# Side-chain replacements in a minibinder against an HTH AsnC-type protein

The target, an HTH AsnC-type domain-containing protein from Clostridia: MKENSLDHIDQQILELLTANSHESLISIAEKVGLSRTAAKNRIDALERSGVIEQYSVVLNPEKMGRNVSVFFDLQVAPAYLRTVADSLCAEKAVTDIYLMTGSGRLHVHAVLELNQDLEQFMLEKLYALPGIEHVDSNLIISRIKTRKGIRI

The starting minibinder, 69 residues long: SEKRVEIVLRAENGNQFDMVLIERPGRARATFLDVRAGNRYTYLGRTAREVFTEALGKIFAIYEESLRQ

A model of the two together, with the target as the first chain:
Amino acid sequence: MKENSLDHIDQQILELLTANSHESLISIAEKVGLSRTAAKNRIDALERSGVIEQYSVVLNPEKMGRNVSVFFDLQVAPAYLRTVADSLCAEKAVTDIYLMTGSGRLHVHAVLELNQDLEQFMLEKLYALPGIEHVDSNLIISRIKTRKGIRI
Amino acid sequence: SEKRVEIVLRAENGNQFDMVLIERPGRARATFLDVRAGNRYTYLGRTAREVFTEALGKIFAIYEESLRQ
Repeated sequence: MKENSLDHIDQQILELLTANSHESLISIAEKVGLSRTAAKNRIDALERSGVIEQYSVVLNPEKMGRNVSVFFDLQVAPAYLRTVADSLCAEKAVTDIYLMTGSGRLHVHAVLELNQDLEQFMLEKLYALPGIEHVDSNLIISRIKTRKGIRI
Repeated sequence: SEKRVEIVLRAENGNQFDMVLIERPGRARATFLDVRAGNRYTYLGRTAREVFTEALGKIFAIYEESLRQ
């Protein structure tokens, strides 16, 4: 798949876009030594191949009034694993869900406004669900920001 | 007809609270251990909501106090 292989120019383009997704096509082309058309064709190919999966913004939770970050490690009876995962995928507060190695484990990240919102989430969205047997929560009340969102 | 869930709350500052929440029709209990201090707290009530609210309220109070130290 030579056409879909990443070369050093593709990697440079991805680094520029990861650092600033608003980087202009003209600027990208200049920095990597391509015409505007050639740079566009490469970016389009990266999007079509799925190397660039989506463009998004990273918001500061504190500026949005979301001061409670929690990672949950859930032990779920296998019969209920799909139901629990589907329910949590629907929750706006949930930013990430991973099925972990080991039977019936889900890793869930949620970002909430206040401690009482965490209480309500745990009661209404975790405890109320059938099949959750154990909830291990790692509460992050203060963020130590060492990255500016997406990283390479 | 008993529902039992184990809940562990860990904070970045090293606080940990190990809770067991038990509910039966008309009766519920939340018991948690403050691992750092070695103190155990028990809350009795009619519903899981009632006892969980009380237990979690105490957990947050302990945690917030530990942040000021």

The binder's first strand pairs, backbone to backbone, with the target strand running from Glu133 to Leu139. Beside it, the binder's helix lies against a helical stretch of the target that includes Asn115, Glu119, Met122 and Leu123, while several binder side chains gather around target Tyr127. All structures and outcomes here are computed rather than measured, and real binding may differ.

Each mutant is made from, and compared with, the reference: the best design so far, initially the starting sequence.

## 1. E6I

The predicted consequence of E6I is preserved binding. Binder Glu6, on the first strand, hydrogen-bonds to target His134 and rests against it. Isoleucine gives up that bond but keeps the packing and the backbone bonds to target Glu133 and Val135, suggesting that the side-chain bond adds little. Glu6 stays.

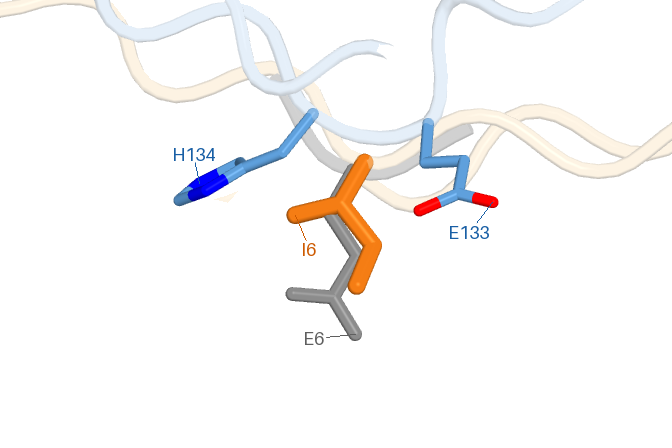
E6I beside target Glu133 and His134, with the old side chain gray, the new one orange and target residues blue. Dashes in these pictures mark polar contacts in a single prediction; some don't hold up in repeat predictions, and the text doesn't count them.

## 2. R10Y

Per the model, R10Y probably lowers affinity. Binder Arg10 forms a salt bridge with target Asp136, lies against Asn138 and pairs through its backbone with Ser137 and Leu139. The mutant cannot be placed reliably, so its contacts are unknown, but losing the positive charge is a plausible cause. Arg10 is kept.

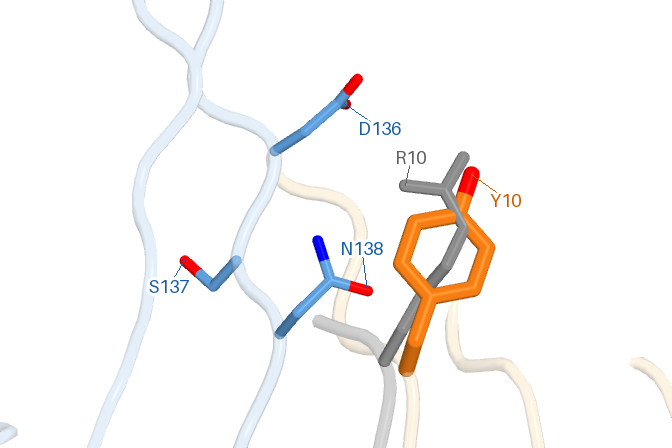
R10Y with target Asp136, Ser137 and Asn138.

## 3. E6H/A11L

The E6H/A11L mutant is expected to bind about as well as the reference. Binder His6 keeps the strand pairing but loses the hydrogen bond to target His134. Binder Leu11 rests on target Leu139, which alanine only grazes.

Elsewhere, binder Arg10 gains a hydrogen bond to target Asn138, and binder Phe60 reaches target Leu114. However, binder Ile7 loses its contact with target Val135, as does binder Leu9 with target Met122 and Ser137. Gains and losses may cancel, and neither replacement is kept.

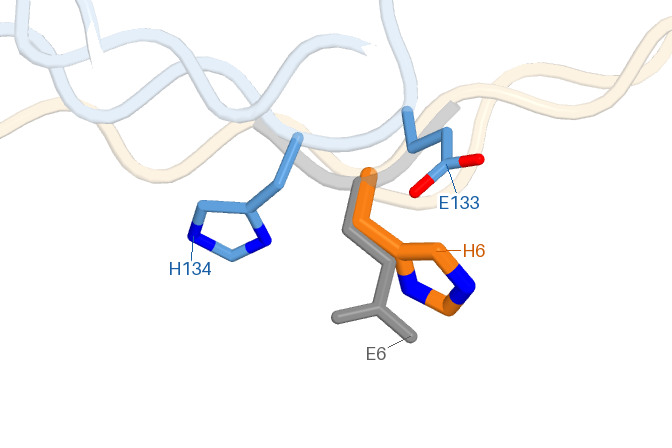
E6H with target Glu133 and His134.

## 4. E6H

For E6H alone, the predicted binding outlook is neutral. Histidine again touches target His134 without hydrogen-bonding to it. Binder Ile7 and Leu9 lose contact with target Val135 and Ser137, respectively, and binder Glu12 loses its backbone bond to target Leu139. Since the outcome matches the double mutant's, A11L appears to add little there. The reference stands.

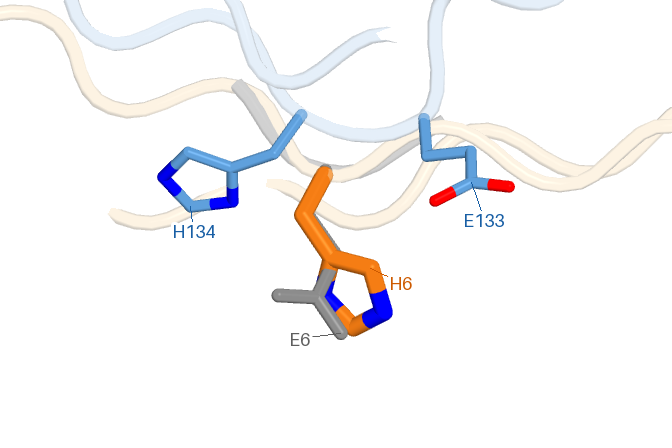
The single replacement E6H beside target Glu133 and His134.

## 5. R10E

The modelled consequence of R10E is weakened binding. Glutamate would put a negative charge beside target Asp136 in place of the salt bridge, and no dependable arrangement of the complex emerges. With both a neutral aromatic and an acid faring worse, charge pairing is a reasonable explanation for the advantage of binder Arg10, which stays.

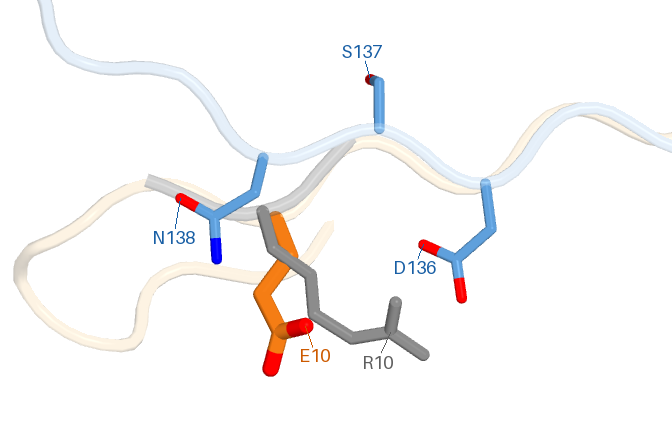
R10E with target Asp136, Ser137 and Asn138.

## 6. E12P

Per the model, E12P probably boosts affinity. Binder Glu12, in the loop after the first strand, makes a backbone hydrogen bond with target Leu139 and touches Ile140. Proline trades these for packing against target Leu139. Contacts also lapse between binder Ile7, Phe60 and Tyr63 and target Val135, Leu118 and Ile141, respectively.

The contacts do not explain the gain. Proline's ring restricts the backbone and may hold the loop in a suitable shape. This mutant becomes the reference.

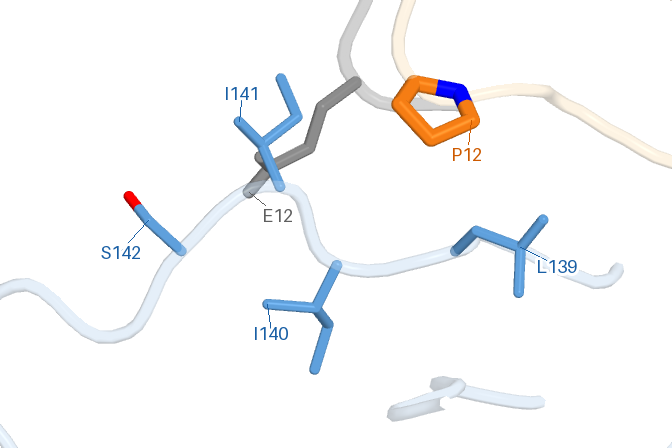
E12P with target Leu139, Ile140, Ile141 and Ser142.

## 7. A48L/T53I

The A48L/T53I mutant is predicted to bind far less avidly than the reference. On the binder's helix, Ala48 touches target Tyr127 and Thr53 hydrogen-bonds to target Glu119. The mutant has no trustworthy placement. Leucine might crowd the tyrosine, and isoleucine lacks threonine's hydroxyl, but the two effects cannot be separated. Both replacements are dropped.

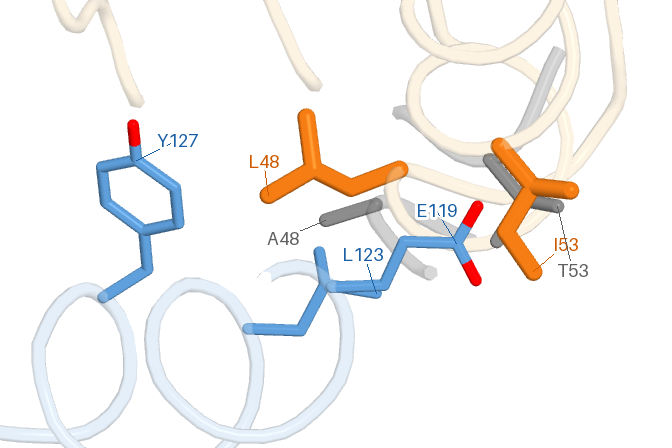
A48L/T53I with target Glu119, Leu123 and Tyr127.

## 8. V5N

The computed binding outlook for V5N is strongly negative. Binder Val5, on the first strand, presents a nonpolar surface to target Tyr127. The mutant's contacts are uncertain, but asparagine is polar and less suited to strands than valine, so it may disturb both packing and pairing. Val5 remains.

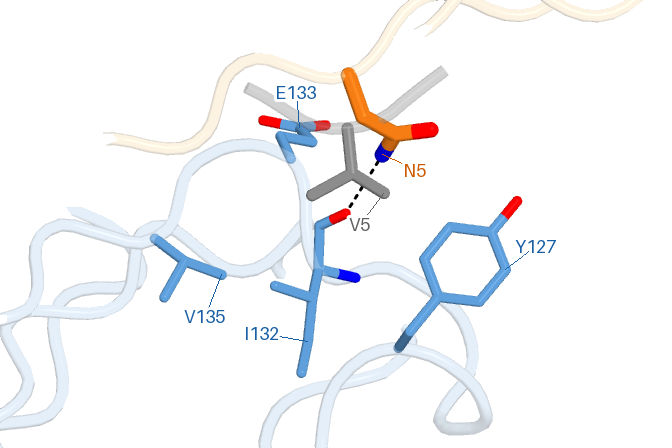
V5N among target Tyr127, Ile132, Glu133 and Val135.

## 9. V8T

The expected consequence of V8T is essentially unchanged binding. Binder Val8 pairs with the backbone of target Val135 and Ser137 and leans on Asp136. Threonine, similar in shape, keeps these contacts and adds a hydrogen bond to target His134, while binder Arg10 gains one to target Asn138. Such bonds may merely replace bonds to water. Val8 stays.

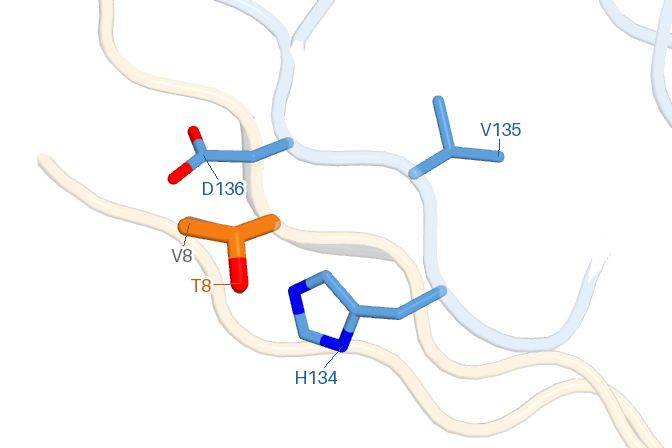
V8T with target His134, Val135 and Asp136.

## 10. F60I

Per the model, F60I probably reduces affinity. In the reference, Phe60 on the binder's helix lies against target Asn115. Isoleucine keeps that contact and adds target Leu114, so the contacts alone do not account for the loss. A broad, flat ring may cover this patch better than a branched chain. Phe60 is retained.

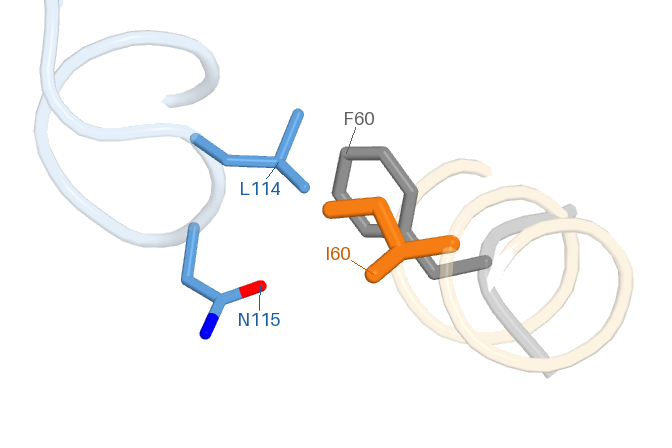
F60I beside target Leu114 and Asn115.

## 11. V5Y/V8R

The V5Y/V8R mutant is expected to bind much less avidly than the reference. Binder Val5 and Val8, which touch target Tyr127 and Asp136 respectively, both give way to much larger residues, and the model cannot settle on a complex. Arginine might seem a good partner for the aspartate, but crowding at either position could disrupt the paired strands. Neither replacement can be blamed alone, and neither is kept.

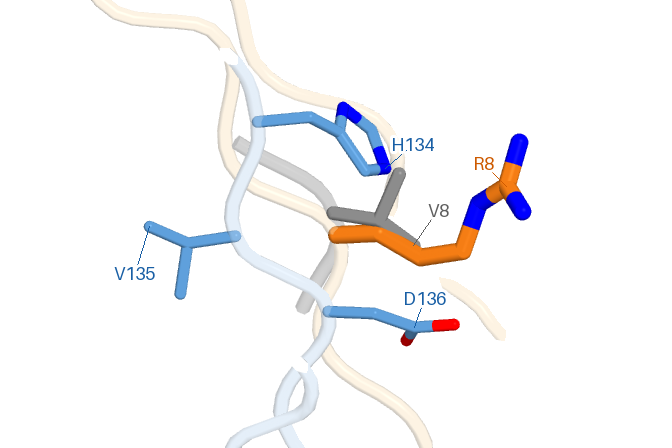
V8R with target His134, Val135 and Asp136.

## 12. L56M

The predicted consequence of L56M is greatly strengthened binding. At this position on the binder's helix, leucine and methionine both rest against target Glu119, and the only other change is that binder Thr53 stops packing against that glutamate. These contacts leave so large a gain unexplained, although flexible, unbranched methionine may fit the surface more closely. The mutant becomes the reference.

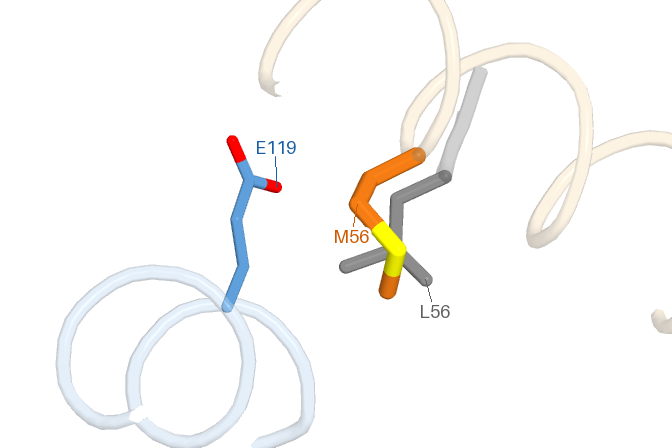
L56M beside target Glu119.

## 13. I7F/A11V

Per the model, I7F/A11V probably raises affinity. Binder Ile7 only brushes target Met122 and Val135, whereas phenylalanine packs against both and reaches target Tyr127. Binder Ala11 has no lasting contact, while valine meets target Leu139. Both strand replacements plausibly fill nonpolar space, and neither can take sole credit. They are carried forward together.

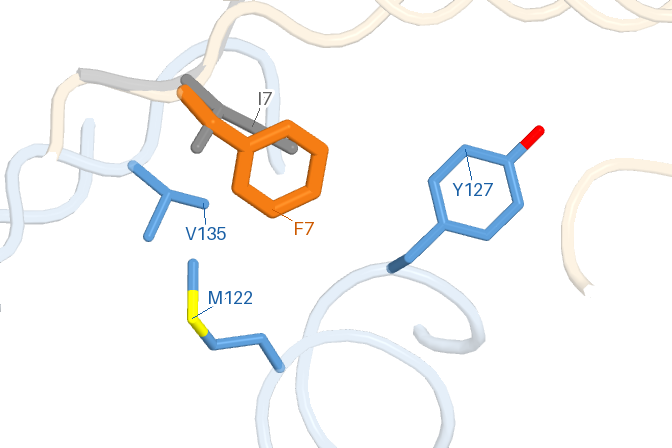
I7F among target Met122, Tyr127 and Val135.

## 14. V8I/T53S

The modelled binding outlook for V8I/T53S is neutral. Binder Ile8 keeps valine's strand pairing and its contact with target Asp136, and also touches target His134. Binder Ser53, which has a hydroxyl like threonine, maintains the hydrogen bond to target Glu119. The relevant chemistry seems conserved, and the reference is unchanged.

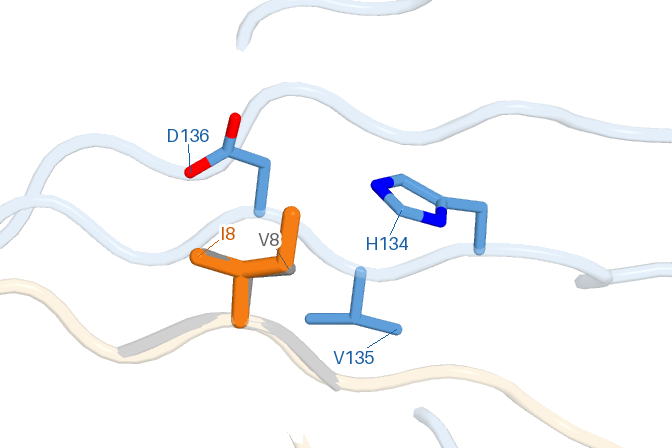
V8I with target His134, Val135 and Asp136.

## 15. L21V

The L21V mutant is predicted to bind much as the reference does. Binder Leu21 reaches target Tyr127 from the second strand, and valine still makes that contact, suggesting that a shorter nonpolar side chain suffices. Leu21 stays.

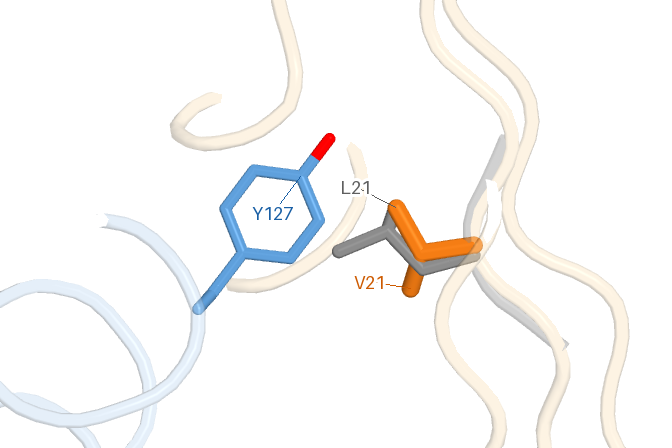
L21V beside target Tyr127.

## 16. V8I/L67A

The computed consequence of V8I/L67A is preserved binding. Binder Ile8 again adds a contact with target His134 while keeping those of valine. Position 67, near the end of the binder's helix, makes no persistent target contact as leucine or alanine, which may explain its tolerance. Neither replacement is adopted.

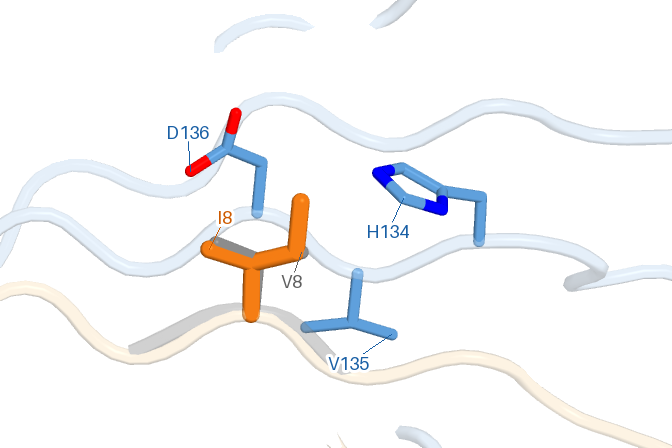
V8I next to target His134, Val135 and Asp136.

## 17. E2M

Per the model, E2M probably leaves affinity about the same. Position 2 lies in the binder's opening loop, where neither glutamate nor methionine consistently engages the target. The reference stands.

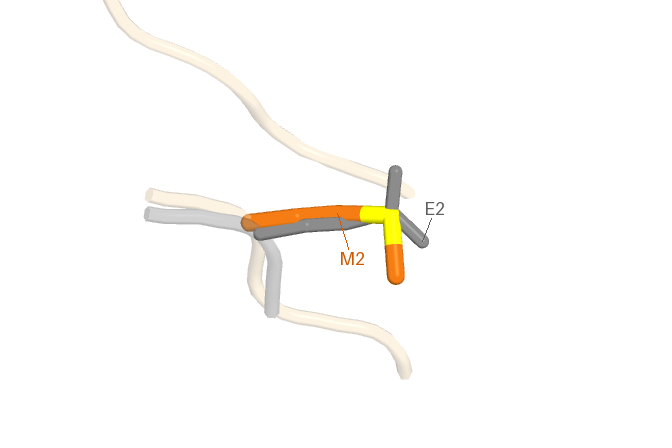
E2M, with no target residue near enough to be drawn.

## The final design

The best design overall carries I7F/A11V/E12P/L56M and is predicted to bind far better than the start, with a confidently modelled interface.

Its sequence: SEKRVEFVLRVPNGNQFDMVLIERPGRARATFLDVRAGNRYTYLGRTAREVFTEAMGKIFAIYEESLRQ

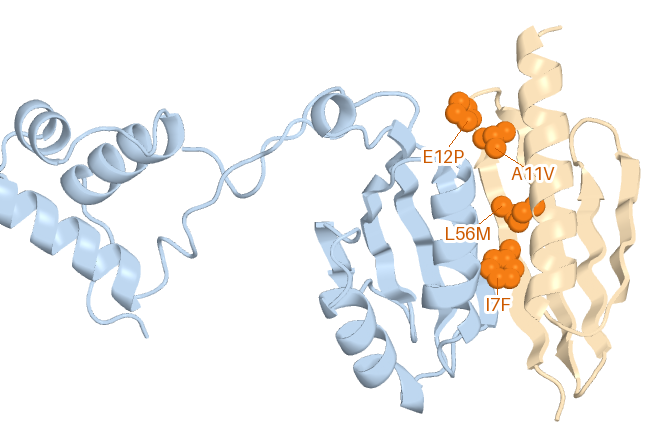
The final complex, with the target pale blue, the binder pale orange and side chains that differ from the start as orange spheres.

## What this target wants from a binder

The predictions favor a binder strand paired along target Glu133 to Leu139, with arginine at binder position 10 opposite target Asp136. They favor nonpolar packing from binder Phe7 and Val11, taken together, followed by proline at position 12. Around target Tyr127, the preferred binder has compact, nonpolar Val5, small Ala48 and leucine or valine at 21, with hydrogen bonds from Lys3 and Glu23.

On the binder's helix, the predictions favor methionine at 56 and phenylalanine at 60, and accept threonine or serine at 53 facing target Glu119. Binder Arg49 forms a salt bridge with target Glu124, and binder Phe52 covers target Glu119, Met122 and Leu123, although no mutant tests either position.

The modest replacements tried at binder positions 2, 6, 8, 21 and 67 change little, even when they add a contact. The predictions argue against removing the positive charge at 10, placing asparagine at 5 or exchanging the ring at 60 for isoleucine, and against the bulkier pairs V5Y/V8R and A48L/T53I.